Designing a minibinder for a Bacteroides DUF6108 family protein

The target is a DUF6108 family protein from Bacteroides, possibly a single domain of it. Its site spans beta strands and neighbouring helices rich in aromatic and aliphatic side chains, bordered by largely polar loops.

Target sequence: MKKILFFLFCLLAVTTHAYAQSGMNVAPVFGKTTLGKGQKEIIIKGRELKPYNLEYFRSQTLKTTPGQRDAIEKLVKADGQEAADKEIGTIGGHIYYAFYCFRKTDGSYSYLFYRNNTLRNRKSQEITLIYMEGHATLEQLKKMFN

Starting binder, 89 residues: DPEVKKLHIEYSFALIRFAMSGGEKDREAQDKILEAAKEIVEAIKDVEEKRRYVESLESELDPYFGYKKMGPKAKKALAEARQILAESQ

This is the structural model for those sequences.
Amino acid sequence: MKKILFFLFCLLAVTTHAYAQSGMNVAPVFGKTTLGKGQKEIIIKGRELKPYNLEYFRSQTLKTTPGQRDAIEKLVKADGQEAADKEIGTIGGHIYYAFYCFRKTDGSYSYLFYRNNTLRNRKSQEITLIYMEGHATLEQLKKMFN
Amino acid sequence: DPEVKKLHIEYSFALIRFAMSGGEKDREAQDKILEAAKEIVEAIKDVEEKRRYVESLESELDPYFGYKKMGPKAKKALAEARQILAESQ
């Protein structure tokens, strides 16, 4: 009984942390190791982010099937409903890119970038997701893009 | 490697700018993507990883960078990335 209660508490704490940390509909897409060969992922948390006024950076390029891309696009659309600011480009009724800014309760920001390269390159099977957190404002990030 | 991490951040920022600016008309974003990618290829030590990265550049970035649409800096960066891979094999 005590081991079961401890396990449930640990499971709840892990589950709560995961949902609170991500908070996004696309969160389950990140870290999926079963999406196949050619997946590329970069996670950066340290001093390399200080020049950008960021505290977390995660980039992931995924090889996907058409069905997986459709499912991911639905999740990206759902996340856009909660964005404080967004820019979206479409091709043929599908999201080619999306860039979202979210305000966090602690006064910092989170950002999501999505690109479906298969809409402009028929040889491509790849989508890109980039997630960022920190105190950089949207204006500051856009200047850094230049 | 901190320098490689910095290169990946810069690559990602250039990719975001490229997507948001309407793509192939943004010559500066195009140049930044390919110059960062060349430096990443140069920094990768594992030959098989380097090869996969160059193949990704050729297949995932090229339709809007097509050789005739690339600026001279971007063409040079891609050619240098291919040469670095060839010299590593």
């Amino acid at each position: 009984m005590k081991k079961i209660l401890f396990f449930l508490f640990c499971l709840l704490a892990v589950t709560t942390h995961a949902y609170a940390q991500s908070g996004m509909n696309v969160a389950p897409v990140f870290g999926k190791t079963t999406l196949g060969k050619g997946q590329k992922e970069i996670i950066i948390k340290g001093r390399e982010l200080k020049p950008y006024n960021l505290e977390y950076f995660r980039s992931q390029t995924l090889k996907t099937t058409p069905g997986q891309r459709d499912a991911i696009e639905k999740l990206v659309k759902a996340d856009g409903q909660e964005a404080a600011d967004k820019e979206i480009g479409t091709i043929g009724g599908h999201i080619y890119y999306a860039f979202y800014c979210f305000r966090k309760t602690d006064g910092s920001y989170s950002y999501l970038f999505y690109r479906n390269n298969t809409l402009r390159n028929r040889k491509s099977q790849e989508i890109t997701l980039i997630y960022m957190e920190g105190h950089a404002t949207l204006e500051q990030l856009k200047k850094m893009f230049n | 490697d901190p320098e490689v991490k910095k290169l990946h951040i810069e690559y990602s920022f250039a990719l975001i700018r490229f997507a948001m600016s309407g793509g192939e008309k943004d010559r500066e974003a195009q140049d930044k993507i390919l110059e960062a990618a060349k430096e990443i290829v140069e920094a990768i030590k594992d030959v098989e990883e380097k090869r996969r990265y160059v193949e990704s550049l050729e297949s995932e970035l090229d339709p809007y960078f097509g050789y005739k649409k690339m600026g001279p800096k971007a063409k040079k960066a891609l050619a240098e990335a291919r040469q670095i891979l060839a010299e590593s094999q």

The binder's first helix lies along the hydrophobic surface, while its third makes polar contacts alongside. Each candidate applies one or more swaps to the running best, initially this starting design. All structures and binding changes here are computed, not measured.

1. Problem: What does Ile16Ala/Arg17Ala/Glu60Lys do to the starting design? Solution: It is predicted to weaken binding and is set aside. In the binder's first helix, Ala16 loses target Ile130 and Ala17 loses target Asn146. In the third, Lys60 gives up glutamate's hydrogen bond to target Asn117. Shorter side chains probably leave the surface less well covered, but no single swap can be blamed.

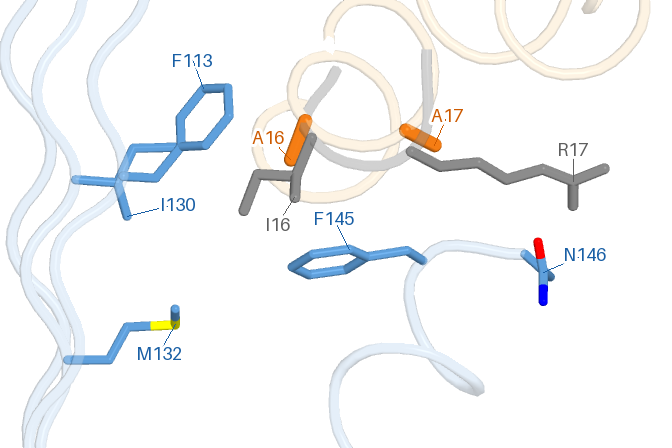
Ile16Ala/Arg17Ala, with old side chains in gray, new ones in orange, and target Phe113, Ile130, Phe145 and Asn146 in blue. Dashes in these pictures mark polar contacts in a single prediction; a bond that most other predictions lack is treated as absent in the text.

2. Problem: How does Phe13Pro, in the middle of the first helix, fare? Solution: Binding is predicted to weaken greatly. Binder Phe13 nestles among target Tyr52, Met132, Met144 and Phe145, whereas the proline candidate cannot be placed reliably. Proline removes both the aromatic ring and a backbone hydrogen-bond donor, so it may damage packing and helix together.

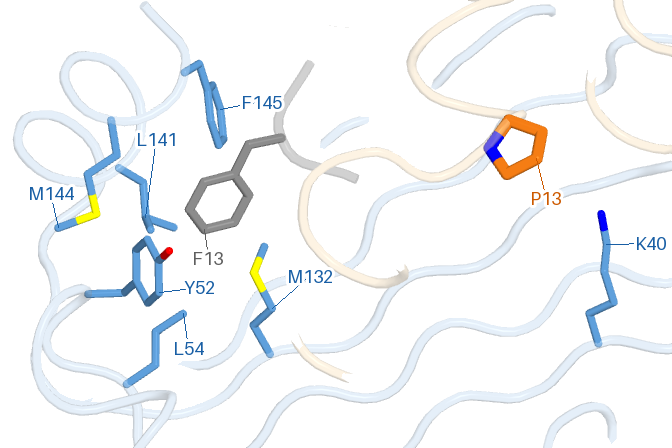
Phe13Pro, overlaid on the earlier design's pose, near target Tyr52, Met132, Met144 and Phe145.

3. Problem: What follows from Met20Trp, farther along that helix? Solution: Predicted binding is about unchanged, so the starting design stays. Methionine touches target Glu87, Tyr97 and Phe99. Tryptophan keeps Glu87 but exchanges the others for target Lys142 and Phe145, apparently an even trade.

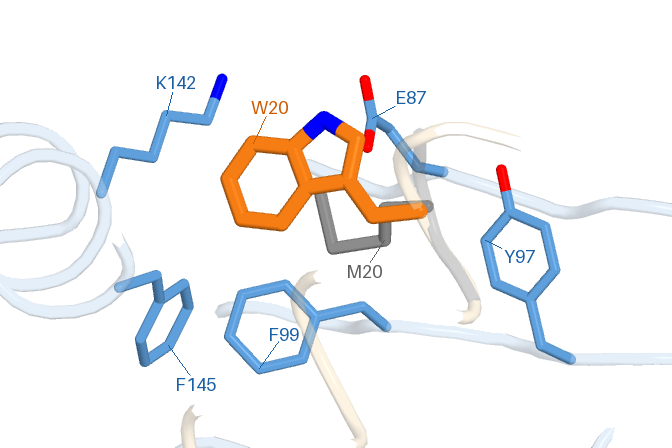
Met20Trp with target Glu87, Tyr97, Phe99, Lys142 and Phe145.

4. Problem: What happens with Arg52Lys/Ser59Asn/Gly71Thr? Solution: This candidate is predicted to strengthen binding and becomes the running best. In the third helix, position 59 shifts its backbone hydrogen bond from target Asn121 to Asn117, and the new asparagine also hydrogen-bonds to target Glu126. Binder Lys52 only grazes target Gln39, and the binder's loop residue Thr71 has no lasting contact. An amide donating to a carboxylate is a plausible source of the gain, though that swap is not tested alone.

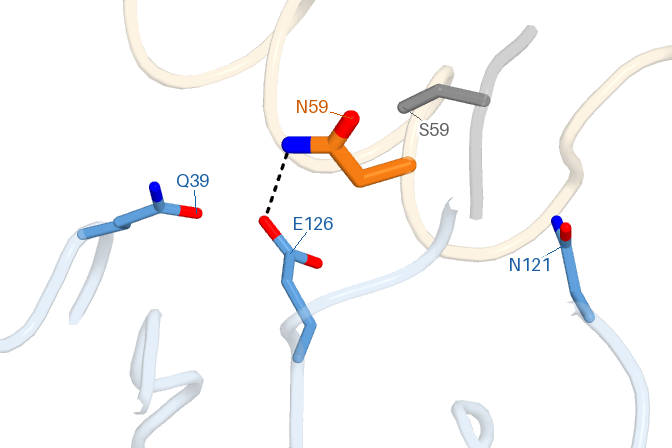
Ser59Asn with target Gln39, Asn121 and Glu126.

5. Problem: How does the first helix respond to Ile16Leu/Phe18Leu/Met20Leu? Solution: Together these swaps are predicted to weaken binding sharply. Position 16 trades target Ile130 for Phe99, position 18 nearly loses target Arg115, and position 20 keeps its partners while adding target Phe145. Contacts alone hardly explain so large a loss; leucine's shape may fit less snugly at one or more of these positions.

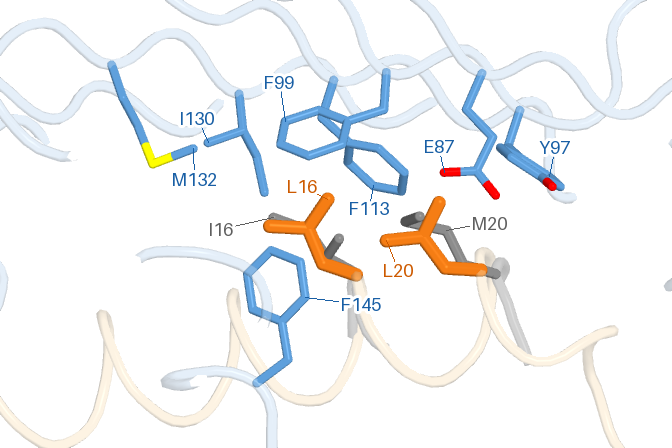
Ile16Leu/Met20Leu among target Tyr97, Phe99, Phe113, Ile130 and Phe145.

6. Problem: What is the effect of Arg17Gln alone? Solution: Weaker binding is predicted. Arginine lies against target Phe145 and Asn146 and hydrogen-bonds to the latter's backbone, while glutamine retains only Phe145. Binder Asn59 also loses target Glu126. Arginine's length seems useful for reaching the end of the target chain.

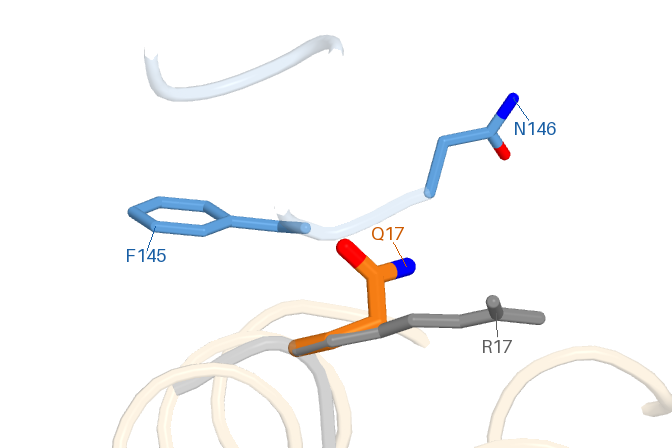
Arg17Gln beside target Phe145 and Asn146.

7. Problem: What does Ile9His do in the first helix? Solution: It is predicted to weaken binding severely. Isoleucine sits against target Ile44, Leu49 and Tyr52, and with histidine no dependable bound arrangement emerges. A flat, polar ring is probably a poor match for this greasy patch.

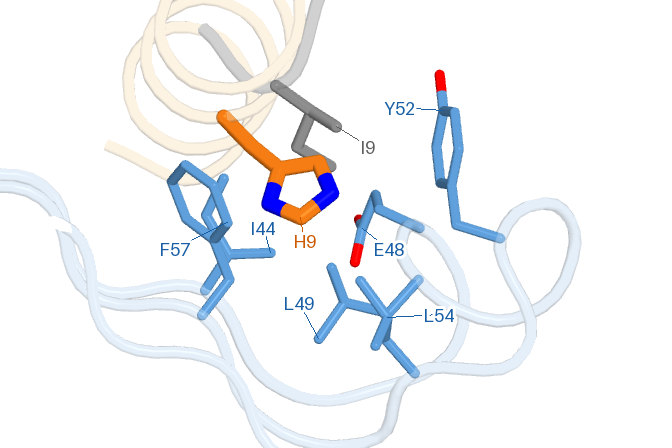
Ile9His, overlaid on the earlier design's pose, near target Ile44, Leu49 and Tyr52.

8. Problem: How does Phe18Arg compare with the running best? Solution: It leaves predicted binding much the same and is not kept. The ring's contact with target Arg115 gives way to neighbouring positive charges. Meanwhile binder Glu55 gains a salt bridge to target Lys63, and binder Glu60 a hydrogen bond to target Asn117, which may offset the repulsion.

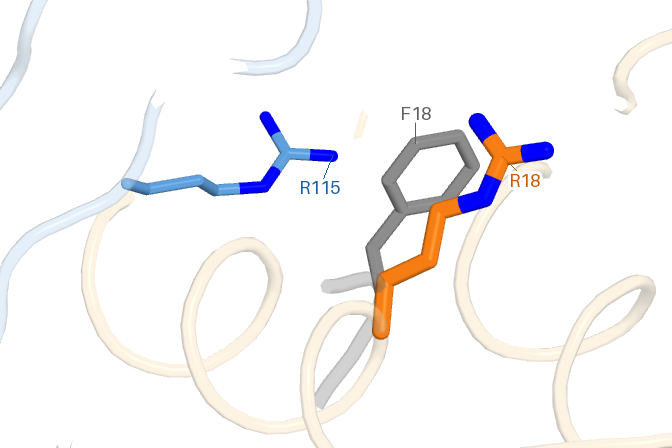
Phe18Arg beside target Arg115.

9. Problem: What comes of Arg17Pro? Solution: The swap is predicted to weaken binding. Like alanine and glutamine before it, proline keeps target Phe145 but loses Asn146. The shared pattern suggests that reach matters here, and proline may also strain the helix.

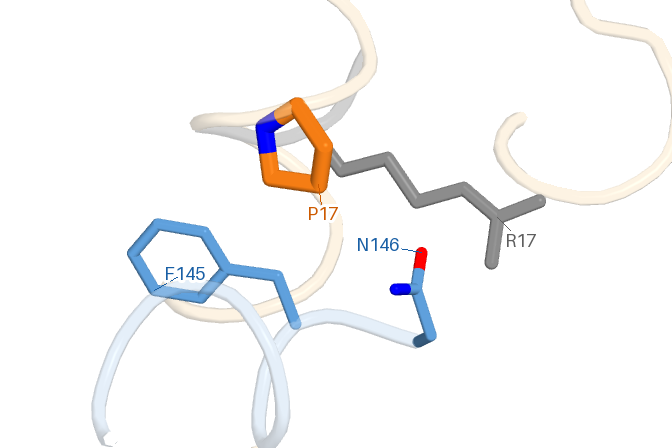
Arg17Pro beside target Phe145 and Asn146.

10. Problem: What does Tyr53Arg/Glu60Gln do in the third helix? Solution: Binding is predicted to strengthen, and both swaps join the running best. Where tyrosine rested against target Lys40, arginine hydrogen-bonds to that residue's backbone and to target Gln39. Position 60 gives up a salt bridge to target Lys40, but no longer holds a negative charge near target Glu126, and gains a backbone hydrogen bond to target Arg115. Binder Glu49 and Lys52 also bond to the target's backbone at Lys40 and Gly38, respectively. The richer network, the relieved repulsion or both may be responsible.

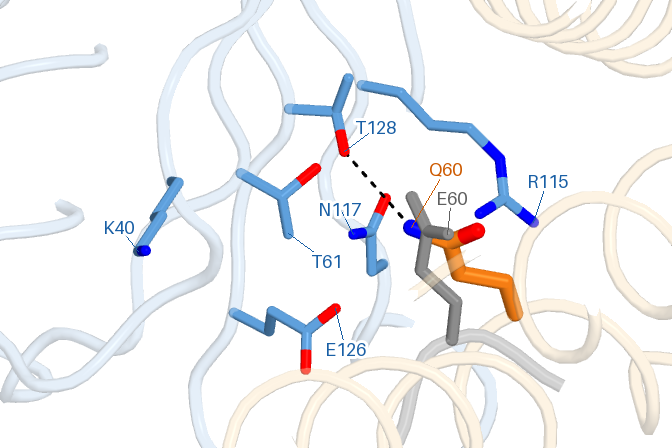
Glu60Gln with target Lys40, Arg115, Asn117 and Glu126.

11. Problem: How do the charge reversals Lys5Asp/Glu55Arg fare? Solution: They are predicted to weaken binding greatly. Binder Lys5, early in the first helix, lies against target Ile44 and Glu48, and aspartate puts a like charge beside that glutamate. In the third helix, Arg55 loses the salt bridge that glutamate made with target Lys63. Both swaps appear to spoil charge pairing, though their shares cannot be separated.

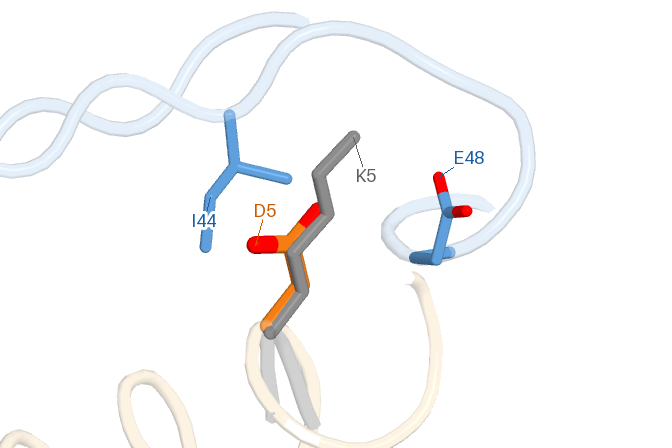
Lys5Asp beside target Ile44 and Glu48.

12. Problem: What results from His8Phe/Phe65Lys? Solution: Little change in binding is predicted, so the running best stands. Either ring at position 8 rests against target Ile42. In the loop after the third helix, Lys65 loses phenylalanine's contact with target Arg120 and merely brushes target Tyr96. Both positions may be tolerant, unless opposite effects cancel.

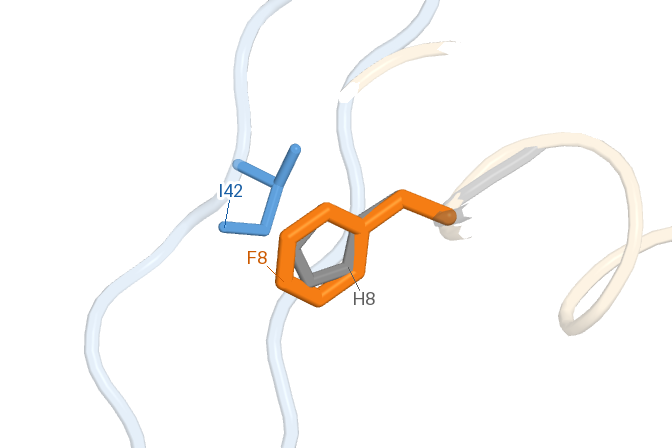
His8Phe beside target Ile42.

13. Problem: What happens with Phe13Ile/Gln60Ser? Solution: The pair is predicted to weaken binding markedly. Ile13 still touches target Tyr52, Met144 and Phe145, and Ser60 keeps the backbone hydrogen bond to target Arg115. However, binder Ile16 loses target Ile130 and Phe145, and binder Arg17 loses target Asn146. The large ring may help seat the whole first helix, although serine could also contribute to the loss.

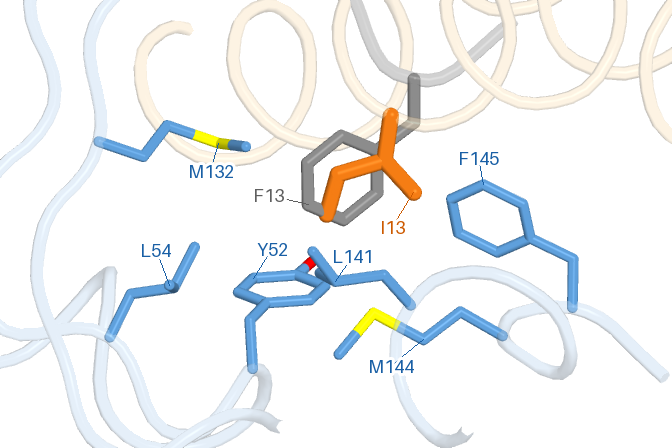
Phe13Ile among target Tyr52, Met132, Met144 and Phe145.

14. Problem: What does Lys38Arg do in the second helix? Solution: Predicted binding holds about level, and the swap is dropped. Neither side chain makes lasting contact with the target, and the positive charge is preserved, which probably explains the indifference.

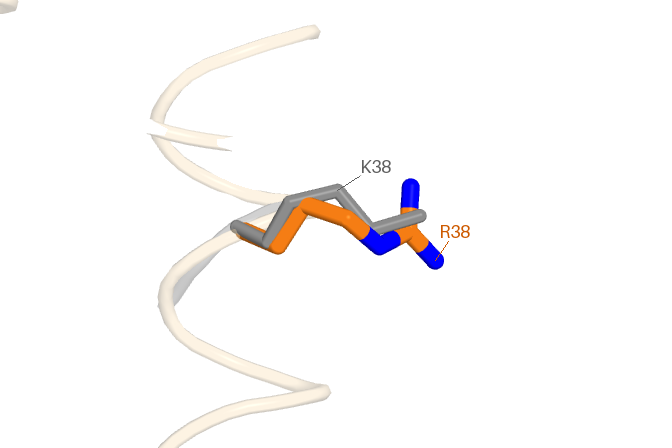
Lys38Arg, with no target residue near enough to draw.

15. Problem: How does Gln60Lys fare on its own? Solution: It is predicted to weaken binding. Lysine keeps the backbone hydrogen bond to target Arg115 and even adds a salt bridge to target Glu126 and a hydrogen bond to target Thr128. Binder Arg53 loses its bond to the backbone of target Lys40, but that also happens harmlessly with Lys38Arg. The contacts therefore do not explain the result; confining a positive charge near target Arg115 might cost more than the bridge returns.

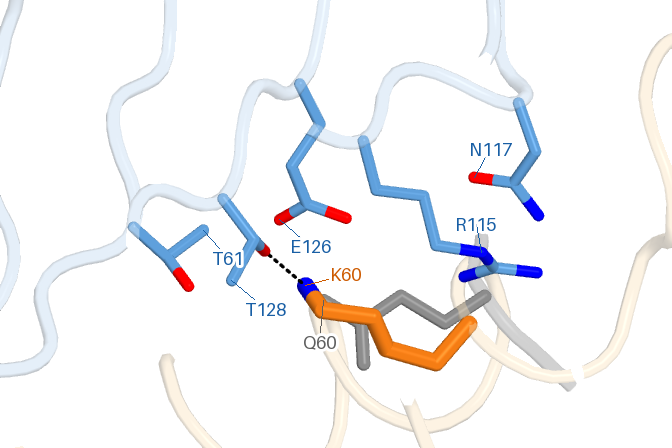
Gln60Lys with target Arg115, Glu126 and Thr128.

16. Problem: What is the effect of Ala19Trp/Ser56Arg? Solution: Much weaker binding is predicted. In the first helix, tryptophan keeps alanine's contacts with target Tyr97 and Phe113 and adds Tyr96 and Arg115. In the third, arginine loses serine's hydrogen bonds to target Gln39 and Glu126, and binder Glu49, Lys52 and Arg53 lose bonds to the target's Gly38 to Lys40 loop. Extra bulk at either position may push that helix out of place.

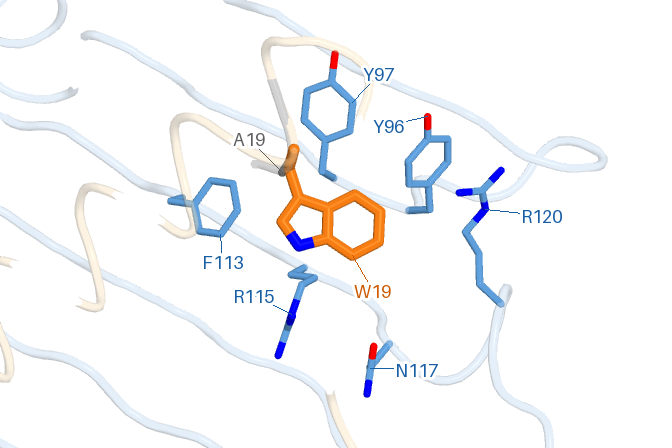
Ala19Trp among target Tyr96, Tyr97, Phe113 and Arg115.

17. Problem: What follows from Glu10Leu in the first helix? Solution: Binding is predicted to stay about the same, and glutamate remains. Both side chains only skim target Tyr52, so the negative charge seems dispensable. Binder Arg17 loses target Asn146 while binder Phe13 gains target Leu141, possibly in compensation.

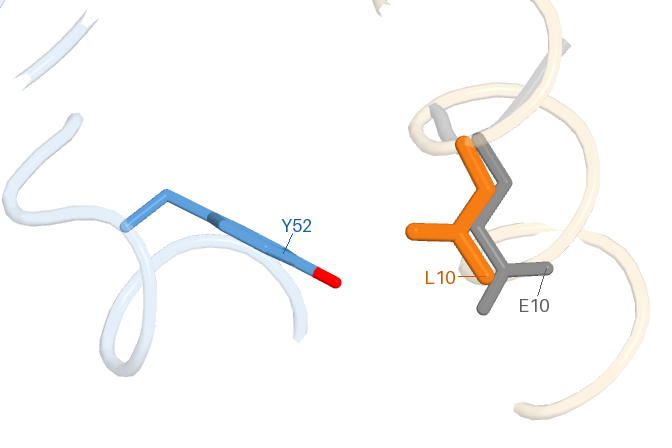
Glu10Leu near target Tyr52.

18. Problem: What about Glu10Lys at the same position? Solution: This swap is predicted to weaken binding greatly. Lysine makes no sustained target contact, yet binder Glu49, Lys52 and Arg53 lose hydrogen bonds to the target's Gly38 to Lys40 loop. Since leucine is tolerated, the added positive charge is a likelier cause than the missing acid, but local contacts do not show how it acts.

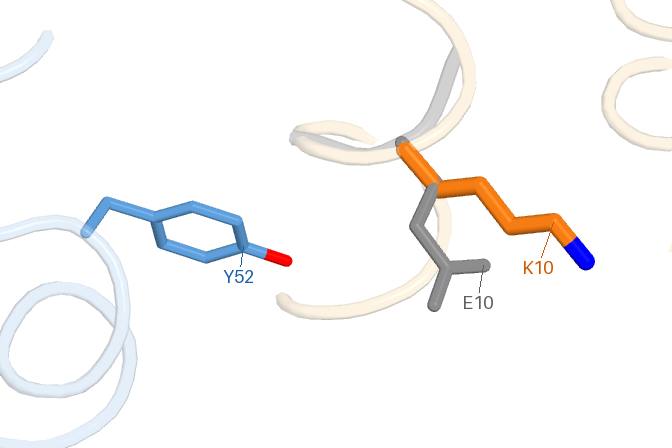
Glu10Lys near target Tyr52.

19. Problem: What does Leu34Ala do in the second helix? Solution: It is predicted to strengthen binding and is kept. Neither residue has a lasting target contact. Elsewhere, binder Ser12 gains target Ile130, binder Phe13 gains target Leu141, and binder Glu24 hydrogen-bonds to target Tyr96. The effect looks indirect, with the smaller side chain perhaps letting the helices settle differently.

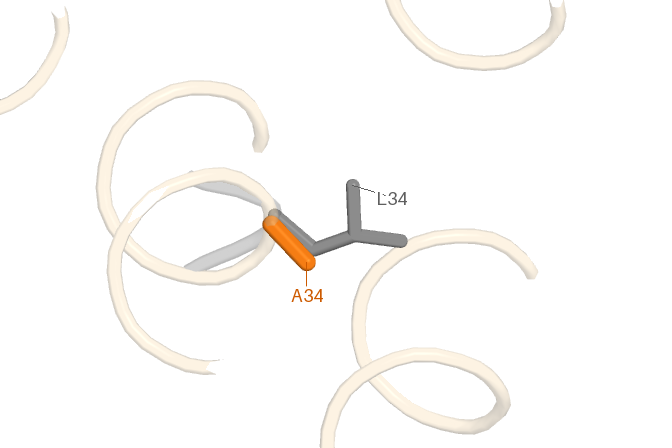
Leu34Ala, with no target residue near enough to draw.

The best design overall is candidate 19, which carries Leu34Ala/Arg52Lys/Tyr53Arg/Ser59Asn/Glu60Gln/Gly71Thr. It is predicted to bind far more strongly than the starting design, and its interface is modelled with confidence.

Final binder sequence: DPEVKKLHIEYSFALIRFAMSGGEKDREAQDKIAEAAKEIVEAIKDVEEKRKRVESLENQLDPYFGYKKMTPKAKKALAEARQILAESQ

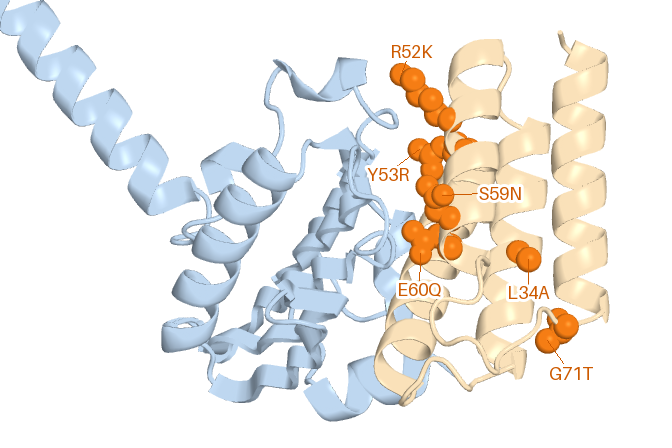
The final complex, with the target in pale blue, the binder in pale orange, and side chains that differ from the start as orange spheres.

What does this target want from a binder? The predictions favor a first helix with a closely fitted hydrophobic face. Binder Ile9 supplies an aliphatic side chain for target Ile44, Leu49 and Tyr52, and binder Phe13 an aromatic ring for target Tyr52, Met144 and Phe145. Binder Leu15, Ile16, Ala19 and Met20 continue that face across target Phe113 and Tyr97, with room for tryptophan at position 20. At the edges, long positive side chains are preferred: binder Lys5 by target Glu48, and binder Arg17 by target Asn146.

On the third helix, the predictions favor polar partners. Binder Glu49, Lys52 and Arg53 engage the target's Gly38 to Lys40 loop, binder Glu55 pairs with target Lys63, and the binder's neutral Ser56, Asn59 and Gln60 gather around target Glu126. Away from the interface, alanine is favored over leucine at binder position 34.

The predictions argue against proline at binder positions 13 and 17, histidine at 9, shorter side chains at 17, and lysine at 10 or 60. On the less direct evidence of combined swaps, they also discourage reversing the charges at 5 and 55, enlarging 19 and 56, shrinking 13 and 60, and placing leucine at 16, 18 and 20 together.